Q: The target is an ester cyclase from a Caldilineaceae bacterium: MMTESNIQLVREWVEVGWNQSDPDRLADFFPPTFMNEGQPATVDVLIQWNERQRTAFPDIHYEIEDIFATDDRVALRWMATATHTGTLWGFIPSTRKHASWKGIHMLRIVDGRIAEIWATSDIPSMLQQLGVTLQLPEST

The starting minibinder has 92 residues: SEEKERERKLIEYVNEKLDSLEGKTGFEAYDVLAEIYKELKKENPDAYVFSEIYVIIMEAFMDYGEFGSANNLDYYVEEMRDALEEYEEELE

Where do they meet?

A: Binder helix 2 lies against the target's Q48, W49 and R52 and the loop carrying F91. Helix 3 runs past target W89, F91 and I123, and its end and the following loop reach N36 and E37. All structures and outcomes here are computed, not measured, so real binding may differ.

Q: With the starting binder as the reference, what do Y48K and F67N do?

A: In helix 3, Y48 touches target P137, while F67 sits among W13, L46, W49, H105 and I117. The ranking is essentially unchanged, so the reference stays. K48 grazes target E138. N67 keeps a backbone hydrogen bond to N36 and adds a bond to E37, perhaps offsetting the lost packing.

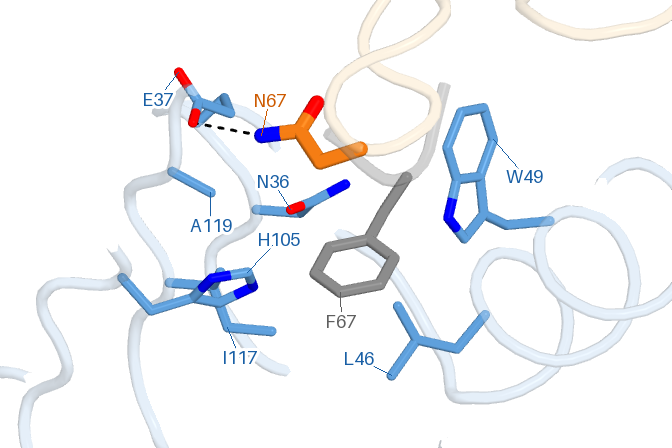
F67N near target N36, E37 and W49, with the old side chain gray, the new one orange and target residues blue. In every panel, a dashed line is a polar contact in that particular model; the description keeps to bonds found in a majority of the models.

Q: What about K38R with N71K?

A: K38 in helix 2 rests on target F91, and loop residue N71 hydrogen-bonds to the backbone of target E37. This design ranks better and becomes the reference. R38 adds a hydrogen bond to target G90's backbone, and K71 forms a salt bridge with E37. Either could explain the gain.

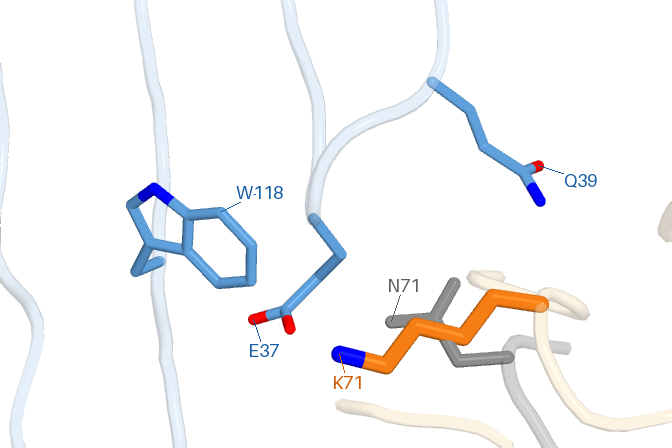
N71K beside target E37 and Q39.

Q: And F61I with S69Y?

A: F61 in helix 3 lies against target W89 and F91, and loop residue S69 against E37. The pair is computed to be strongly unfavorable. I61 keeps both partners, while Y69 shifts to target Q39 and V45. A branched side chain may fit those aromatics less well than a flat ring.

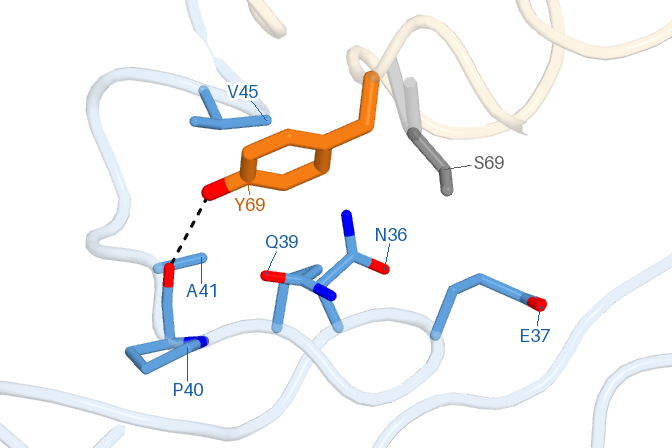
S69Y near target E37, Q39 and V45.

Q: How do F27A, E52M and E66F fare?

A: F27 in helix 2 covers target V45, Q48, W49 and R52. In helix 3, E52 touches target P137 and E66 touches S121. The design ranks worse. M52 keeps its contact and F66 adds T120 and I123, but A27 reaches only Q48, so the missing ring is a plausible cost.

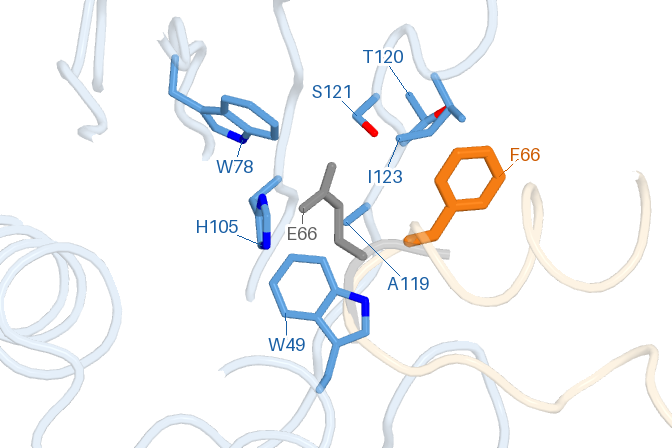
E66F beside target T120, S121 and I123.

Q: What happens with R38Y, Y48L and E66D?

A: R38 engages target G90 and F91, Y48 touches E138 and T140, and E66 meets S121. The result ranks far worse. Although D66 hydrogen-bonds to S121 and L48 retains E138, Y38 has no lasting contact, which may loosen the hold on the target's F91 loop.

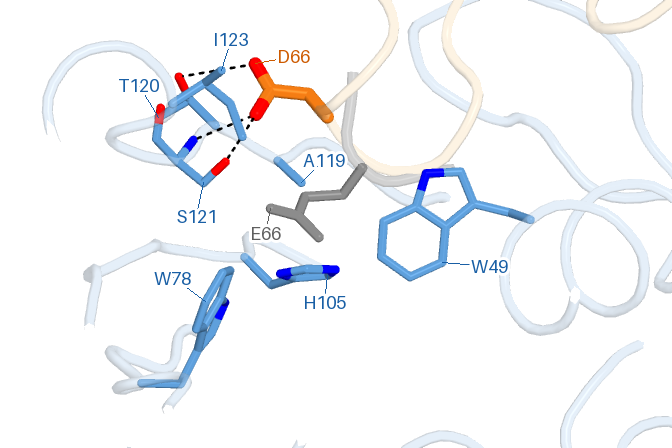
E66D beside target T120 and S121.

Q: What of F61A, F67L and E90A?

A: F61 contacts target W89 and F91, F67 contacts N36, W49 and H105, and E90 in helix 4 has no stable partner. These are computed to be unfavorable. A61 keeps its neighbors with less surface to offer, and L67 trades the target's rings for I117 and A119. Reduced aromatic packing may be responsible.

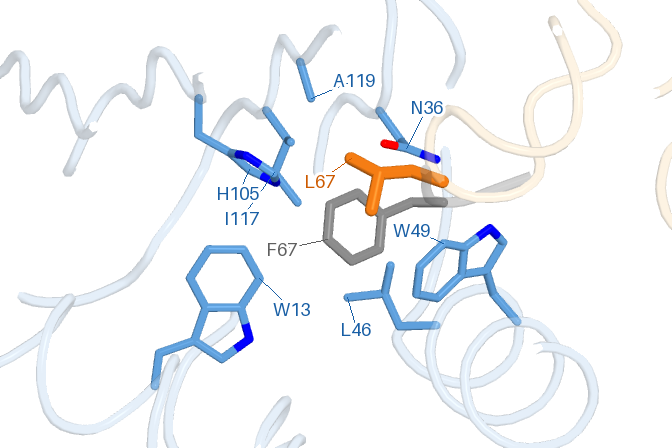
F67L among target W49, H105, I117 and A119.

Q: Suppose the mutations are A34W, S51I and E52F?

A: A34 in helix 2 sits against target F91, while S51 and E52 in helix 3 touch P137. This ranks far worse, and the binder cannot be placed reliably. Crowding by the larger side chains is possible, but there are no trustworthy contacts to confirm it.

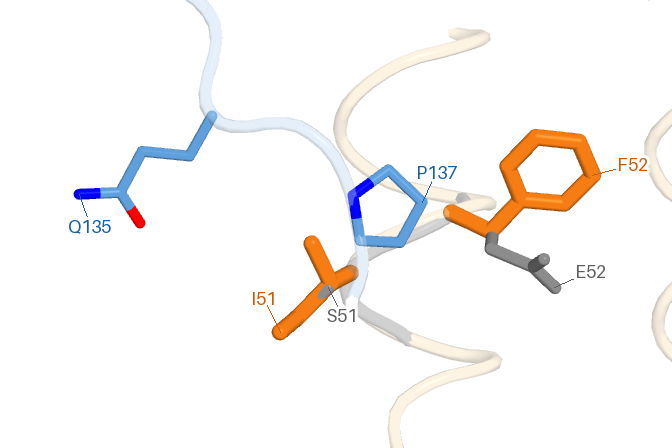
S51I and E52F near target Q135 and P137, with the variant laid onto the earlier design's pose.

Q: How about F27I, R38K and E90V?

A: F27 spans the target helix from V45 to R52, R38 holds G90 and F91, and E90 is off the interface. The combination ranks worse. I27 loses target V45 and W49, K38 loses the G90 hydrogen bond, and V90 remains uninvolved. Either loss could matter.

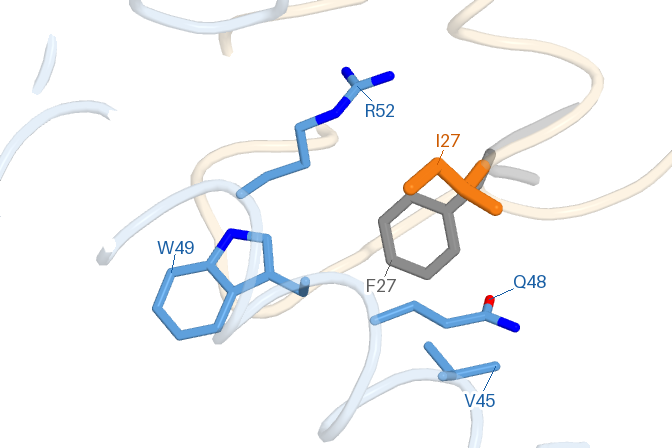
F27I beside target V45, Q48, W49 and R52.

Q: And F27E, Y37H and F67V?

A: F27 covers that same helix, Y37 in helix 2 touches target F91, and F67 meets N36, W49 and H105. The set is computed to be unfavorable. E27 forms a salt bridge with target R52, H37 keeps F91, and V67 lies against N36 and E37. The new charge pair apparently cannot replace the packing lost around W49.

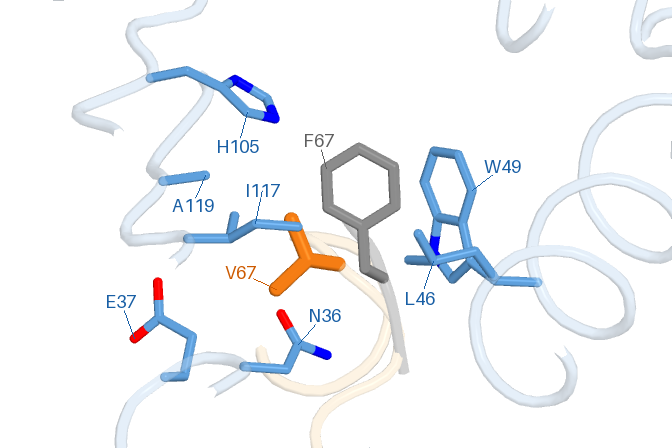
F67V near target N36, E37 and W49.

Q: What does F61H do alongside F67N?

A: F61 leans on target W89 and F91, and F67 on W49 and H105. The design ranks about level with the reference and is not kept. H61 retains both partners, and N67 again hydrogen-bonds to target E37. A polar ring seems acceptable at position 61.

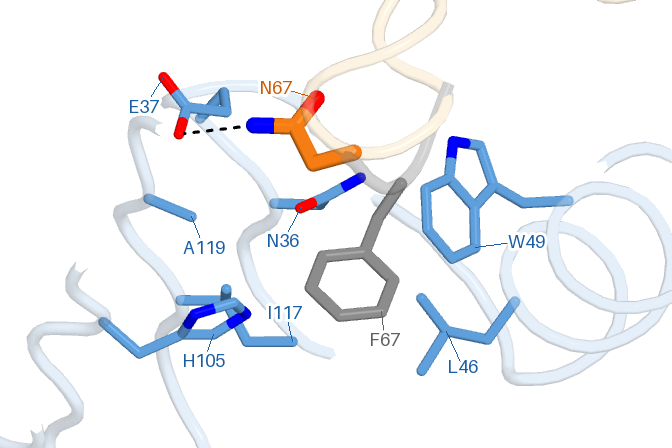
F67N near target E37, W49 and H105.

Q: What about Y37I, R38H and F61Y?

A: All three original residues touch target F91, with R38 also bonding to G90 and F61 meeting W89. The computed effect is roughly neutral, leaving the reference in place. The replacements preserve those contacts, which probably explains the tolerance.

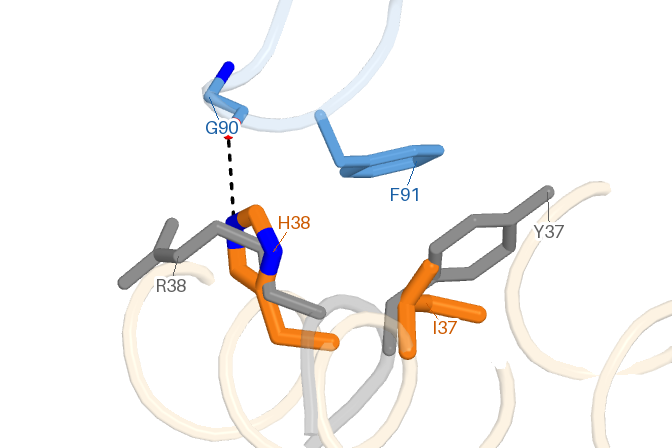
R38H and Y37I beside target G90 and F91.

Q: How do A34V, F61L and E66L compare?

A: A34 touches target F91, F61 touches W89 and F91, and E66 touches S121. They rank far worse, with no dependable binding arrangement. Position 34 has again grown, hinting at limited room, though the leucines could also be responsible.

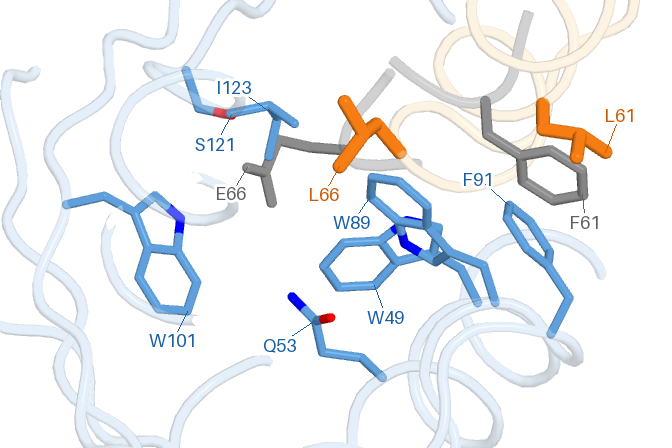
E66L and F61L near target W89, F91 and S121.

Q: And F61L with K71L?

A: F61 rests on target W89 and F91, while K71 pairs with E37. This is computed to be strongly unfavorable. L61 still meets both aromatics, but L71 has no stable partner. The lost salt bridge is a likely contributor, perhaps along with the lost ring.

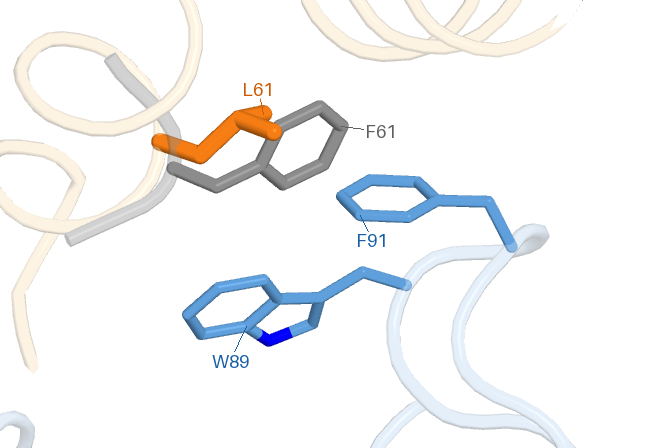
F61L beside target W89 and F91.

Q: What follows from V55T, G65A and E66A?

A: Along helix 3, V55 touches target P137, G65 grazes W49, and E66 meets S121. The design ranks better and is the new reference. T55 leaves the interface, A65 nestles among target W49, W89 and I123, and A66 bonds backbone to backbone with S121. The added methyl at 65 may fill a hydrophobic gap, and alanine also favors helices, but no mutation is isolated.

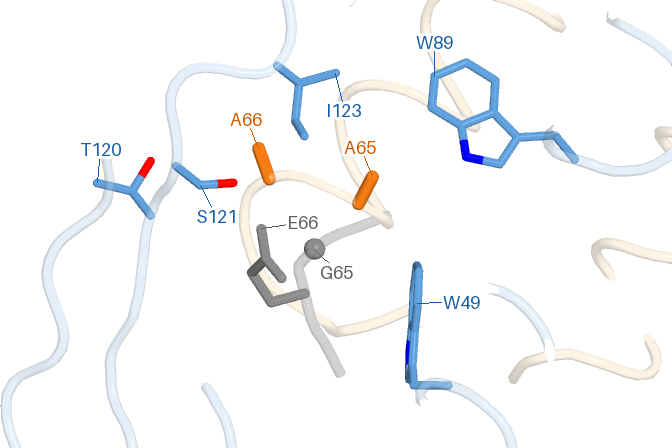
E66A and G65A near target W49, W89 and S121, with the old binder laid onto the new pose.

Q: What do D31Y, A34F and Y64L do?

A: D31 in helix 2 forms a salt bridge with target R52, A34 brushes W89 and F91, and Y64 in helix 3 contacts W49. The outcome is computed to be very unfavorable, and the binder's placement is uncertain. Bulk at 34 is again a suspect, as is removing the charge at 31.

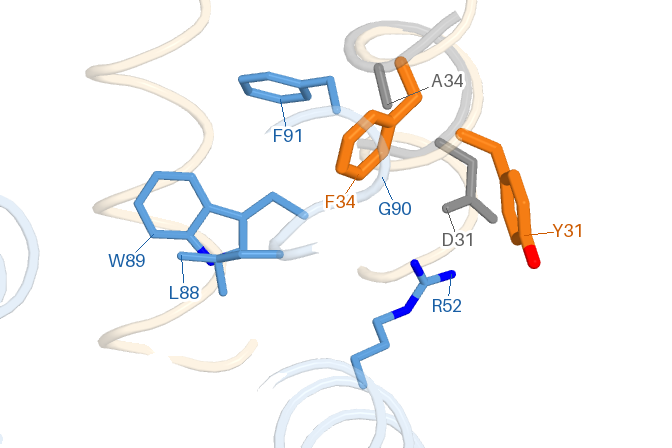
D31Y and A34F near target R52, W89 and F91, with the variant laid onto the earlier design's pose.

Q: How about R38M, Y64L and A66G?

A: R38 bonds to target G90, Y64 lies against W49, and A66 bonds to S121. This ranks worse. G66 keeps the backbone bond, but M38 only touches target F91 and L64 scarcely reaches W49. The lost G90 bond or ring contact may account for it.

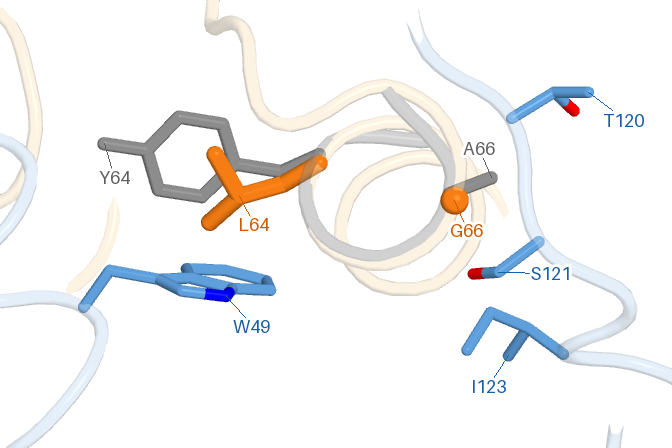
A66G and Y64L near target W49 and S121.

Q: And R38E, F61W and A65R?

A: R38 bonds to target G90, F61 meets W89 and F91, and A65 sits among W49, W89 and I123. The design ranks far worse and yields no reliable complex. Arginine probably suits that small hydrophobic space poorly, although the charge reversal and larger ring may also contribute.

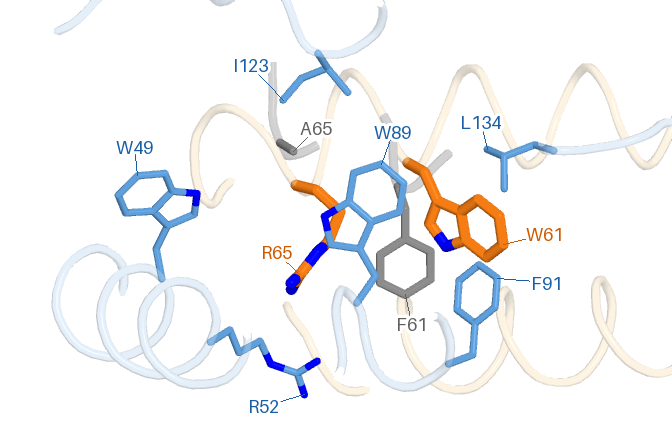
A65R and F61W among target W49, W89, F91 and I123.

Q: What happens with I57A, M62A and F67Y?

A: In helix 3, I57 touches target F91, M62 reaches W89, I123, P124, L127 and L134, and F67 now meets E37 and T120. Together they are computed to be strongly unfavorable. Y67 keeps its partners, A62 makes only glancing contacts, and A57 loses F91. Thinner hydrophobic packing may be the cause, though the alanines' effects cannot be separated here.

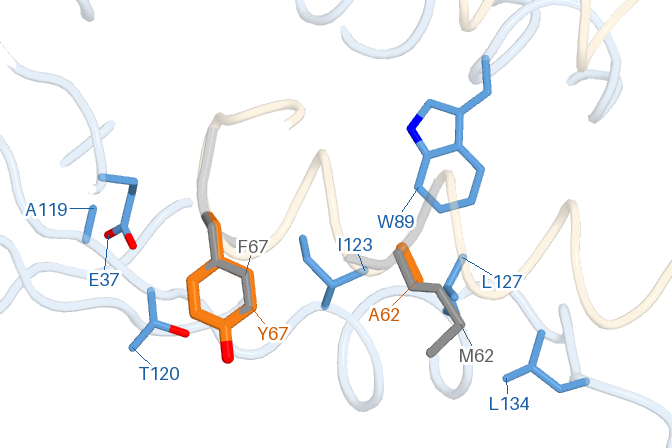
M62A and F67Y near target E37, T120, I123 and L127.

Q: What about M58I, F61H and M62A?

A: M58 in helix 3 touches target W89, I92 and L134, F61 meets W89 and F91, and M62 spans the patch around I123. This design ranks better and becomes the reference. I58 contacts target F91, V132 and L134, H61 keeps both aromatics, and A62 again only grazes the target. Repacking around I58 may compensate for the smaller residue. Since M62A is tolerated here, I57A or F67Y may matter more in the preceding design.

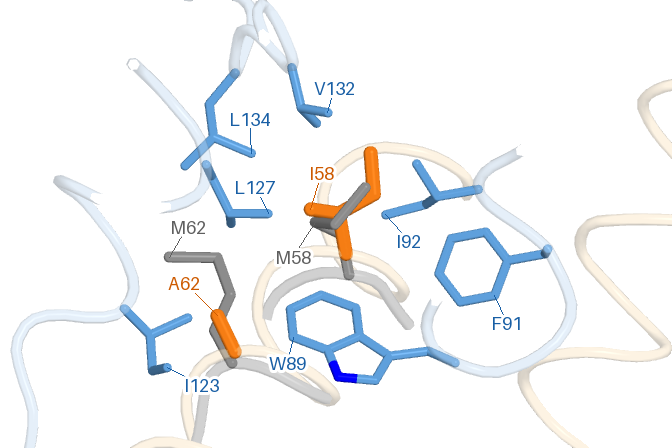
M58I and M62A near target F91, I123, V132 and L134.

Q: Which design is best overall?

A: That one, which carries K38R, V55T, M58I, F61H, M62A, G65A, E66A and N71K. It ranks far better than the start, and its interface is predicted with confidence.

Its sequence is: SEEKERERKLIEYVNEKLDSLEGKTGFEAYDVLAEIYRELKKENPDAYVFSEIYTIIIEAHADYAAFGSAKNLDYYVEEMRDALEEYEEELE

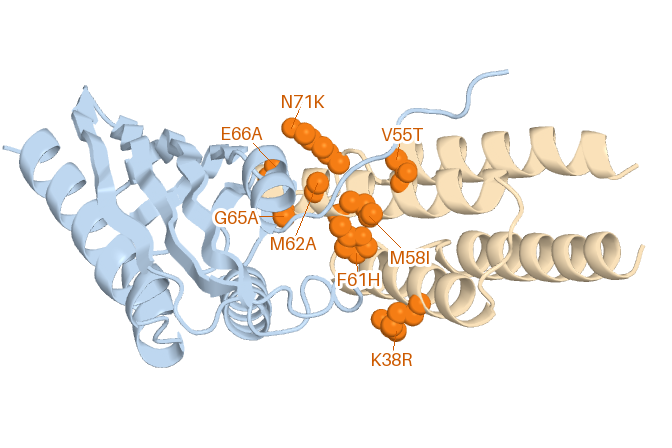
The final complex, with the target pale blue, the binder pale orange and side chains that differ from the start as orange spheres.

Q: So what does this target want from a binder?

A: The predictions favor close packing around the target's W49, W89 and F91. Binder F27 and Y64 offer rings to W49, while Y37, I57 and I58 surround F91. Position 61 accepts a single ring, whether phenylalanine, histidine or tyrosine. Alanine suits positions 34, 65 and 66, where the helices appear to approach the target closely.

Around that core, they favor polar anchors: binder D31 with target R52, K71 with E37, R38 with the G90 backbone, and backbone hydrogen bonds to target S121 and N36.

They disfavor designs that enlarge binder position 34, put arginine at 65, remove the ring at 27, 61 or 64, or give up either salt bridge. Because every design combines mutations, these preferences for individual positions remain inferences.